# Worked example: an antibody Fv against a cyclophilin TM1367-like domain

The target is a bacterial cyclophilin TM1367-like domain-containing protein, and the binder is an antibody Fv made of a heavy chain (H:) and a light chain (L:).

Target sequence: MERKIVLKTGRHTIDVILKEAPLAKKIYNALPFESKAHIWGKEIYFEIPVSAGIEHPVNEVEKRDIAYWPEGRYLRLFFGSTPISKGENPIPASEVEVIGKVTSNYNEFEKVGPGDKITEETHLDAETDGQER

Starting Fv sequence: VH: EVQLVESGGGVVQPGGSLRLSCAASGFTFSSKAMHWVRQAPGKGLEWVSVILYGGSYKYYADSVKGRFSISRDDSKNSLYLQMNSLRTEDTALYYCAKLNLLPPPPSSGGGEWSNVWGQGTTVTVSS VL: QSVLTQPPSASGTPGQRVTISCSGSSSNVNIDEVNWYQQLPGTAPKLLIYSSDERPSGVPDRFSGSKSGTSASLAISGLQSEDEADYYCAAPDKGYPQVFGGGTKLTVL

Folding the sequences together gives this model.
Amino acid sequence: MERKIVLKTGRHTIDVILKEAPLAKKIYNALPFESKAHIWGKEIYFEIPVSAGIEHPVNEVEKRDIAYWPEGRYLRLFFGSTPISKGENPIPASEVEVIGKVTSNYNEFEKVGPGDKITEETHLDAETDGQER
Amino acid sequence: EVQLVESGGGVVQPGGSLRLSCAASGFTFSSKAMHWVRQAPGKGLEWVSVILYGGSYKYYADSVKGRFSISRDDSKNSLYLQMNSLRTEDTALYYCAKLNLLPPPPSSGGGEWSNVWGQGTTVTVSS
Amino acid sequence: QSVLTQPPSASGTPGQRVTISCSGSSSNVNIDEVNWYQQLPGTAPKLLIYSSDERPSGVPDRFSGSKSGTSASLAISGLQSEDEADYYCAAPDKGYPQVFGGGTKLTVL
């Protein structure tokens, strides 16, 4: 069973599929959250209320990666070049653990601005919220 | 307390070389981006170079590319700047600086995430 | 030449509000957050504002920052004689992790 989460901002959604890893499970089990978006080039990042170490640090990431940075307790979403990138691909400012992939269209990323409210929910919670009312 | 102490400045002729050092303490050095920033006499700040965590990536101002090389030794908590082919316009006070590329959230602990500058080391390039 | 443009000088009298501008472009200030540094005479710079409008611990609330479009602004209310310093804006720019503005010398009359 794939663990899916939804990031909601205004009228837009960003769908994420999580990896089978202890850190990703810990984040999934603590949902939902509410966060404030920050932007760094084509990277969206926001604080979450999960404190954890990382077991699989990387210094290279790909477009569509969602990763965790323990020092800031950030989820970090990469969709293109960061200010330190030399080409189109992201270069992270710090070591991170990649915890999943974004499956949504790129144009949903570019609609997120600094200070925007983000809610992070399981895919099941998001579906019932939209249906049940 | 976070401290950065530069050394290795001096007087050198044009075309010469110098190696600057910066000793760091009071924070987890290996996980931080470290910068060199210079200031010519009576002039503003000029960013020179940054080296990311563990030496993963290095960046240079156009004015120094190909002449300067930044490095770090995480086992010694030390930052270096090798300066070759020095020119008179490289004359400046050189600061070692711990400047965050991504700020931590406001609730994060003090010394690890403070922006800190050393007092600088003077490089004079003249005949 | 700096890609972030500041006025070379500013002045005010004690108690006044002074603003210092930082003009950037679509490749820096428009999309990225701006930091401000204060450099007192004969000292190293000190972080004054980060993330365009946040203050570090220990910075008085009479210092404030803002950003709109390709411009950022530092405001100093209740100006004091110890505010006499050089002020620099800083931001990333396309392909460069950090650039500084040319600096503004603030004189307190």

Every structure and outcome below is a model's computed prediction, likely but not tested by experiment. Numbering runs sequentially along each chain; residues marked H: or L: belong to the antibody, and unmarked ones to the target.

## Around P83 and W40

Step 1 makes the mutation L:G95V in CDR-L3, a light-chain binding loop. It is predicted to weaken binding greatly relative to the parent sequence, which stays as it is. In the parent, L:G95 only grazes the target's P83. With valine there, the model no longer settles on a dependable arrangement of antibody and target, so the new contacts can't be read. Glycine has no side chain beyond a hydrogen, so the likeliest trouble is valine's added bulk beside P83.

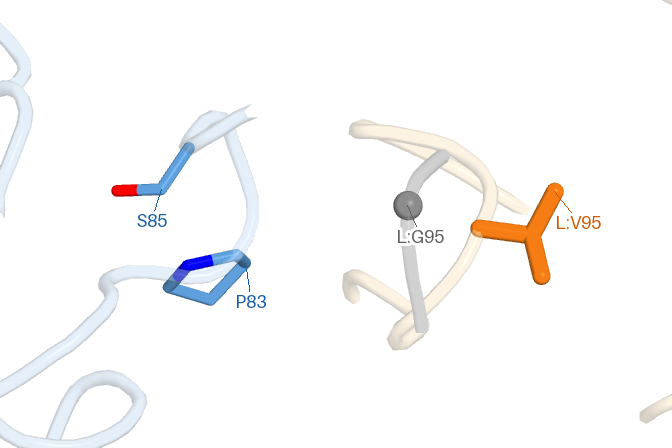
Close-up of L:G95V, with the old side chain in gray, the new one in orange and the target's P83 and S85 in blue. Only one of the repeated predictions is pictured each time, with dashes for its possible hydrogen bonds; the text goes by what most predictions agree on, which may be fewer bonds.

Step 2 joins two mutations, H:L102E in CDR-H3 + L:E54R in CDR-L2. Together they are predicted to weaken binding by a wide margin, and the parent sequence is kept. H:L102 sits against the target's W40, Y45 and A93, a largely nonpolar patch, while L:E54 lies at the edge of contact with K36. The modelled interface becomes too uncertain to show what replaces these contacts. A charged glutamate probably suits the patch around W40 poorly, but arginine also puts a positive charge near the positive K36, and the pair can't be separated here.

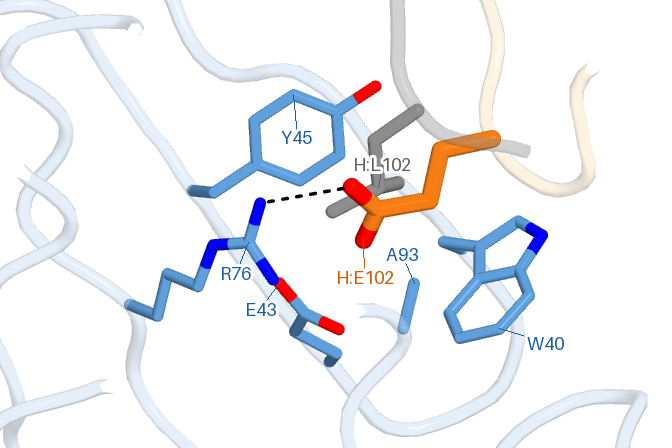
Close-up of H:L102E, with the target's W40, E43, Y45, R76 and A93 drawn.

Step 3 returns to CDR-L3 with L:D93V. Binding is predicted to weaken, so the mutation is not carried forward. L:D93 makes only marginal contact with P83 in the parent, and the model gives no trustworthy placement for the valine version. The exchange removes a negative charge and adds a nonpolar branched side chain, yet so slight a contact doesn't explain the loss.

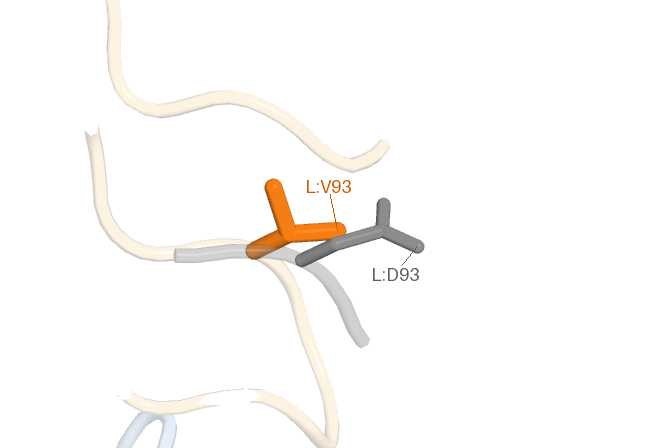
Close-up of L:D93V, where no target residue lies close enough to be drawn.

Step 4 tries a different residue at the same position, L:D93P. The predicted effect is a large weakening of binding, greater than the one given for valine, and the parent sequence stands. The starting point is the same light touch on P83, and the new interface is again unresolved. Proline is more rigid than aspartate and may change the shape of the loop, though the contacts themselves don't show this.

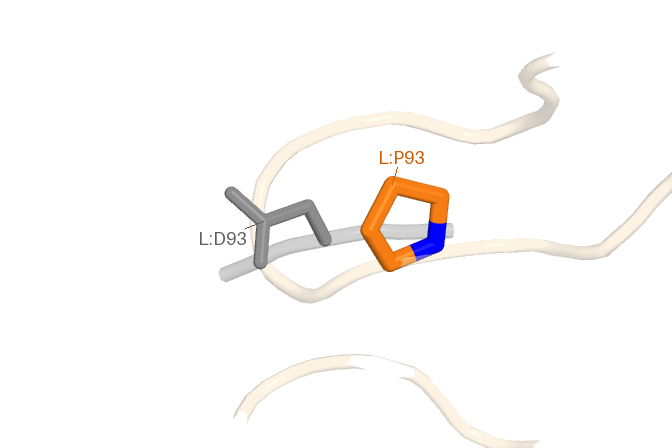
Close-up of L:D93P, where no target residue lies close enough to be drawn.

## From N59 to Y74

Step 5 combines H:Y53N in CDR-H2 + H:S108T in CDR-H3. The pair is predicted to weaken binding, and the parent sequence is retained. H:Y53 is a busy residue: its ring rests against the target's N59, A93, S94 and E95, and its side chain hydrogen-bonds to the backbone of S94. H:S108 has no lasting contact with the target. The double mutant's own contacts are not reliably modelled. Asparagine is polar but much smaller than tyrosine and not aromatic, so lost surface at position 53 is a reasonable suspicion, although H:S108T is not tested apart from it.

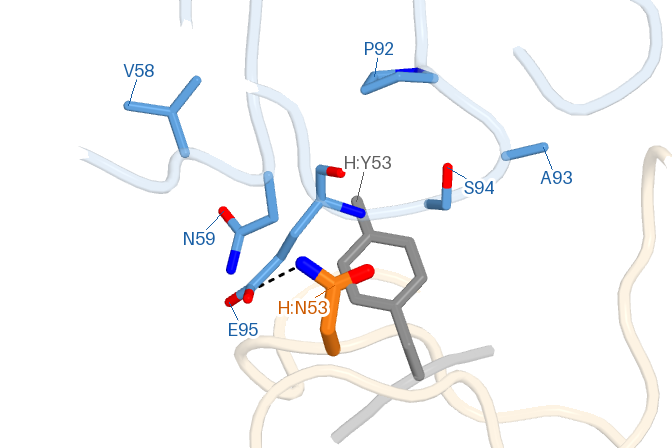
Close-up of H:Y53N, with the target's V58, N59, P92, A93, S94 and E95 drawn.

Step 6 makes four mutations at once, H:L102I + H:G111D + H:S114G in CDR-H3 and L:D32F in CDR-L1. As a set, they are predicted to weaken binding, and none is carried forward. In the parent, H:L102 fills space against W40, Y45 and A93, and the side chain of L:D32 hydrogen-bonds to the backbone of G41. H:G111 and H:S114 have no steady partner on the target. Phenylalanine cannot replace aspartate's polar side chain in that hydrogen bond, which may contribute. Isoleucine, by contrast, is as nonpolar as leucine, and nothing here shows whether that change matters by itself.

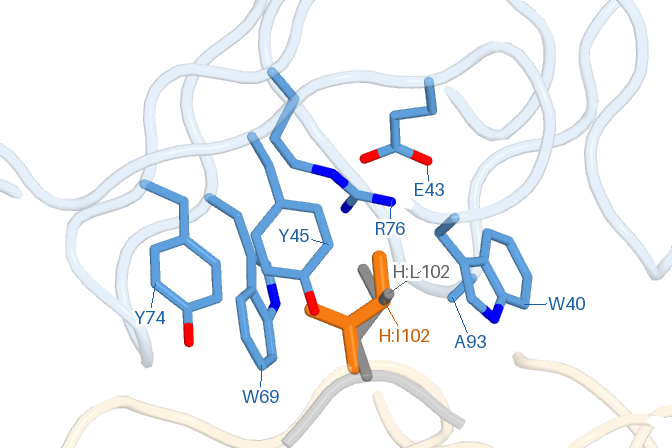
Close-up of H:L102I, with the target's W40, E43, Y45, W69, Y74, R76 and A93 drawn.

Step 7 makes one mutation in CDR-H3, H:L101G. Binding is predicted to weaken greatly, and the parent sequence is kept. H:L101 is the neighbor of H:L102 and lies against the target's W40 and A93. Since this mutation stands alone, the loss belongs to it. Glycine has no side chain to cover those two residues, and the missing nonpolar contact is the probable cause, even though the model offers no firm picture of the mutant.

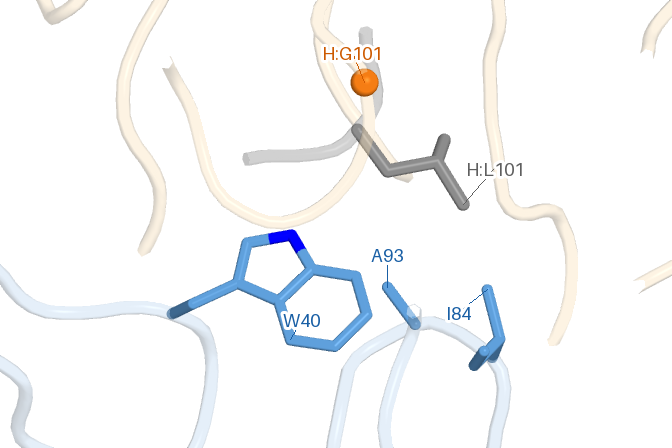
Close-up of H:L101G, with the target's W40, I84 and A93 drawn.

Step 8 pairs H:P105L + H:W113I, both in CDR-H3. The prediction is a severe weakening of binding, so the parent sequence goes on unchanged. H:P105 touches E47, G72 and Y74 on the target, while H:W113 lies against W69 and E71. How leucine and isoleucine would sit is left unclear. Isoleucine is smaller than tryptophan and lacks its aromatic surface, a plausible cost beside W69, but the share owed to each mutation is unknown.

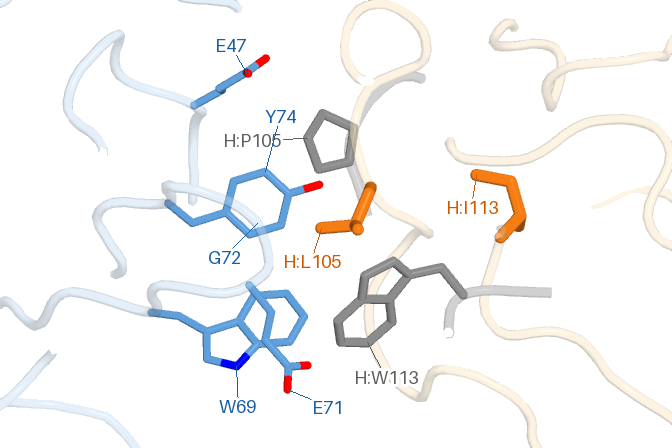
Close-up of H:P105L and H:W113I, with the target's E47, W69, E71, G72 and Y74 drawn.

## Around I84

Step 9 tests H:Y59W in CDR-H2. It is predicted to weaken binding greatly, and tyrosine stays. The side chain of H:Y59 does two jobs in the parent, resting against I84 and hydrogen-bonding to that residue's backbone. Tryptophan is also aromatic, so aromaticity alone does not seem to be enough here. It lacks tyrosine's hydroxyl group, and losing that polar group is the likeliest reason, although the mutant's contacts can't be checked.

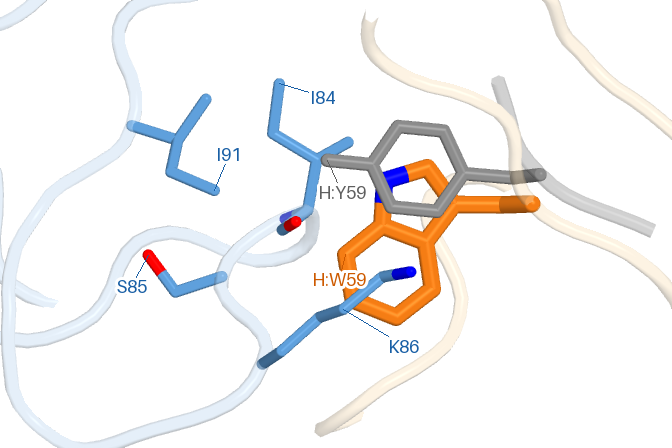
Close-up of H:Y59W, with the target's I84, S85, K86 and I91 drawn.

Step 10 spans both chains with H:L52Q + H:S56V in CDR-H2 and L:D93G + L:G95R in CDR-L3. The combination is predicted to weaken binding greatly, and the parent sequence remains. All four original residues sit at the fringe of the interface: H:L52 near I84 and P92, H:S56 near N59, and L:D93 and L:G95 near P83. No reliable new arrangement emerges. Arginine, like the valine of step 1, puts a large side chain where glycine had none, which may be part of the problem, but four simultaneous changes prevent any firm assignment.

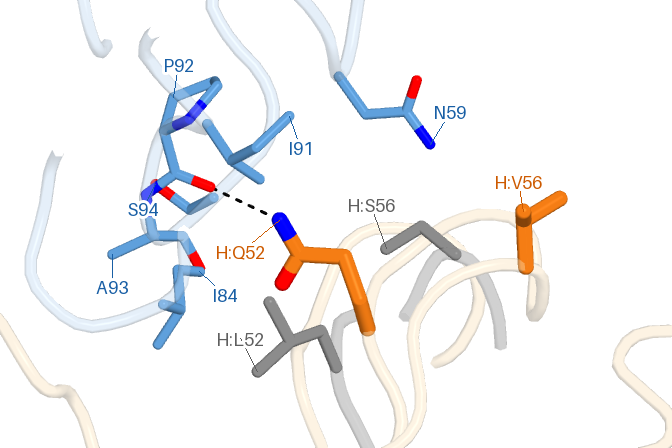
Close-up of H:L52Q and H:S56V, with the target's N59, I84, I91, P92, A93 and S94 drawn.

## Around A93 and P83

Step 11 joins H:A33N in CDR-H1 + H:G109L in CDR-H3. Together they are predicted to strengthen binding, and both enter the new parent sequence. H:A33 has no steady contact with the target, whereas the side chain of H:N33 hydrogen-bonds to the backbone of A93. H:L109, like the glycine before it, finds no lasting partner. Elsewhere, H:Y57 gains a hydrogen bond to E60 and H:P104 reaches W69, while H:L102 leaves A93 and H:S107 loses its hydrogen bond to R73. Asparagine's polar side chain offers a bond that alanine cannot, so it probably helps, but H:G109L might also contribute.

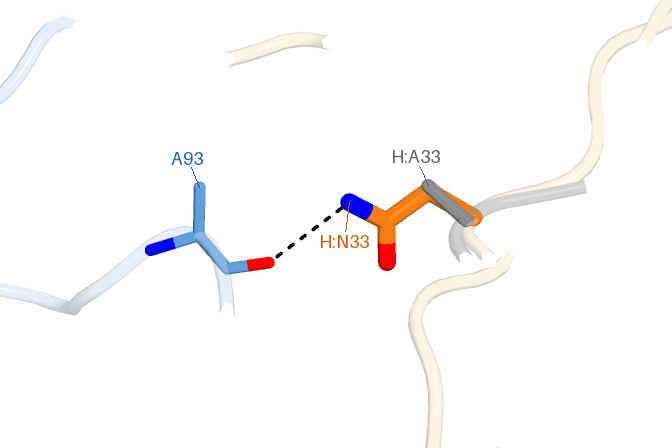
Close-up of H:A33N, with the target's A93 drawn.

Step 12 makes L:P92A in CDR-L3. Binding is predicted to strengthen over the step 11 parent, and alanine is carried forward. Both the old proline and the new alanine rest against P83, so the direct contact survives in a smaller side chain. The one gain is in CDR-L1, where the backbone of L:I31 now hydrogen-bonds with the backbone of G41. As the only mutation made, L:P92A earns the credit, though the contacts don't show how it would bring about that distant change.

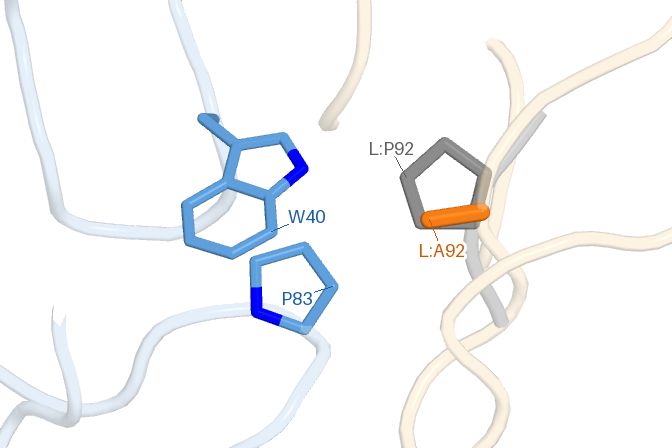
Close-up of L:P92A, with the target's W40 and P83 drawn.

## Around E71 and R73

Step 13 combines H:G54N in CDR-H2 with H:P105S + H:S107E + H:S114R in CDR-H3. The set is predicted to strengthen binding, and all four mutations join the parent sequence. H:P105 had rested against E47, G72 and Y74; H:S105 instead hydrogen-bonds to the backbone of E71 through both its backbone and its side chain. H:S107 had only brushed E47 and R73, while H:E107 forms a salt bridge with R73. H:N54 and H:R114 gain no steady contact. Around them, H:Y53 adds a hydrogen bond to the backbone of E95, H:P104 shifts from W69 to E71, and H:L102 gives up Y74. Opposite charges at H:E107 and R73 offer the clearest likely reason, but the four effects are not separated.

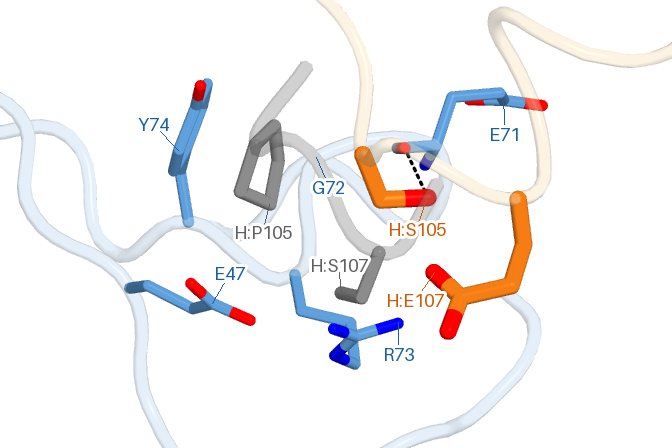
Close-up of H:P105S and H:S107E, with the target's E47, E71, G72, R73 and Y74 drawn.

Step 14 pairs H:Y59E in CDR-H2 + H:P104I in CDR-H3. It is predicted to weaken binding greatly, and the step 13 parent is kept. This time the mutant's contacts can be read. H:E59 gains a salt bridge with K86, but the tyrosine's hydrogen bond to the backbone of I84 and its contact with I84 are gone. H:I104 leaves E71 and merely skims Y74. Nearby, H:Y53 loses N59 and its hydrogen bond to the backbone of S94, and H:Y57 trades I91 for I84, which H:L52 now also touches. One new charge pair apparently does not repay these losses, though the two mutations' shares remain unknown.

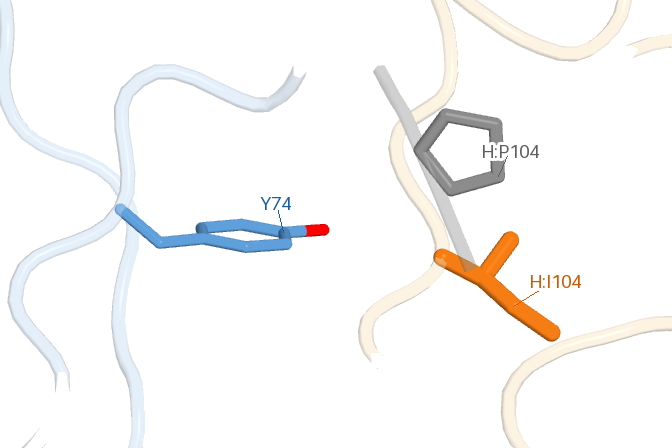
Close-up of H:P104I, with the old binder laid onto the new pose and the target's Y74 drawn.

## Around H38 and G41

Step 15 changes two neighbors in CDR-L1, L:D32N + L:E33G. The pair is predicted to weaken binding, so neither is carried forward. L:N32 keeps the contact with W40 and adds a side-chain hydrogen bond to the backbone of G41. L:E33, however, had both hydrogen-bonded to H38 and rested against it, and L:G33 only skirts I39. The backbone pairing between L:I31 and G41 also disappears, while H:Y57 gains a hydrogen bond to E60 and L:A92 reaches W40. Glycine has no side chain with which to hold H38, the likeliest source of the loss, though L:D32N is not isolated.

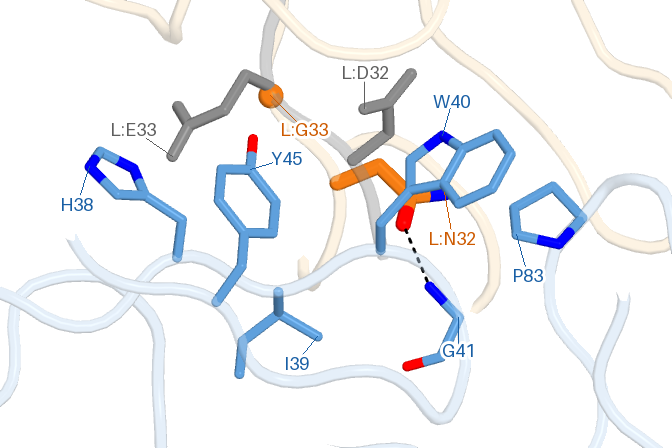
Close-up of L:D32N and L:E33G, with the target's H38, I39, W40, G41, Y45 and P83 drawn.

## The whole interface

The best design overall is the one from step 13, carrying H:A33N, H:G54N, H:P105S, H:S107E, H:G109L, H:S114R and L:P92A. It is predicted to bind far more strongly than the starting Fv.

Final Fv sequence: VH: EVQLVESGGGVVQPGGSLRLSCAASGFTFSSKNMHWVRQAPGKGLEWVSVILYNGSYKYYADSVKGRFSISRDDSKNSLYLQMNSLRTEDTALYYCAKLNLLPPSPESLGGEWRNVWGQGTTVTVSS VL: QSVLTQPPSASGTPGQRVTISCSGSSSNVNIDEVNWYQQLPGTAPKLLIYSSDERPSGVPDRFSGSKSGTSASLAISGLQSEDEADYYCAAADKGYPQVFGGGTKLTVL

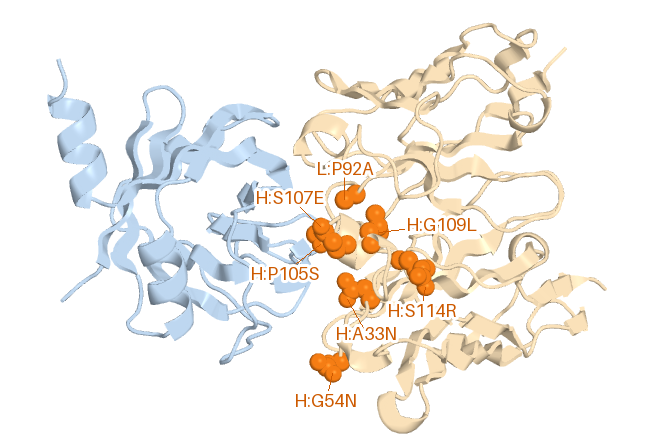
The whole final complex, with the target in pale blue, the binder in pale orange and the side chains that differ from the start as orange spheres.

What this target wants, as far as the predictions show, is a nonpolar center with well-placed polar contacts around it. At the center, they favor leucine at H:101 against W40 and A93; its removal alone is costly. Leucine at H:102 is also favored, but both its replacements were tested alongside other mutations. Tryptophan at H:113, beside W69 and E71, is worth keeping with the same caution.

In CDR-H2, the predictions favor tyrosine at H:59, where an aromatic ring without the hydroxyl falls short and a negative charge, tested with H:P104I, does no better. Tyrosine at H:53 covers N59 to E95 and is probably best left alone. Asparagine at H:33 is a promising polar partner for the backbone of A93.

Along E71 and R73, a small polar residue at H:105 and a negative one at H:107 look favorable as part of a set, while leucine at H:105 appeared only in a losing pair. On the light chain, glutamate at L:33 suits H38, and L:D53, never varied here, forms a salt bridge with K36. Near P83, the predictions favor alanine at L:92 and glycine at L:95, and advise against bulk at L:95. They also favor keeping aspartate at L:93, although its contacts don't say why.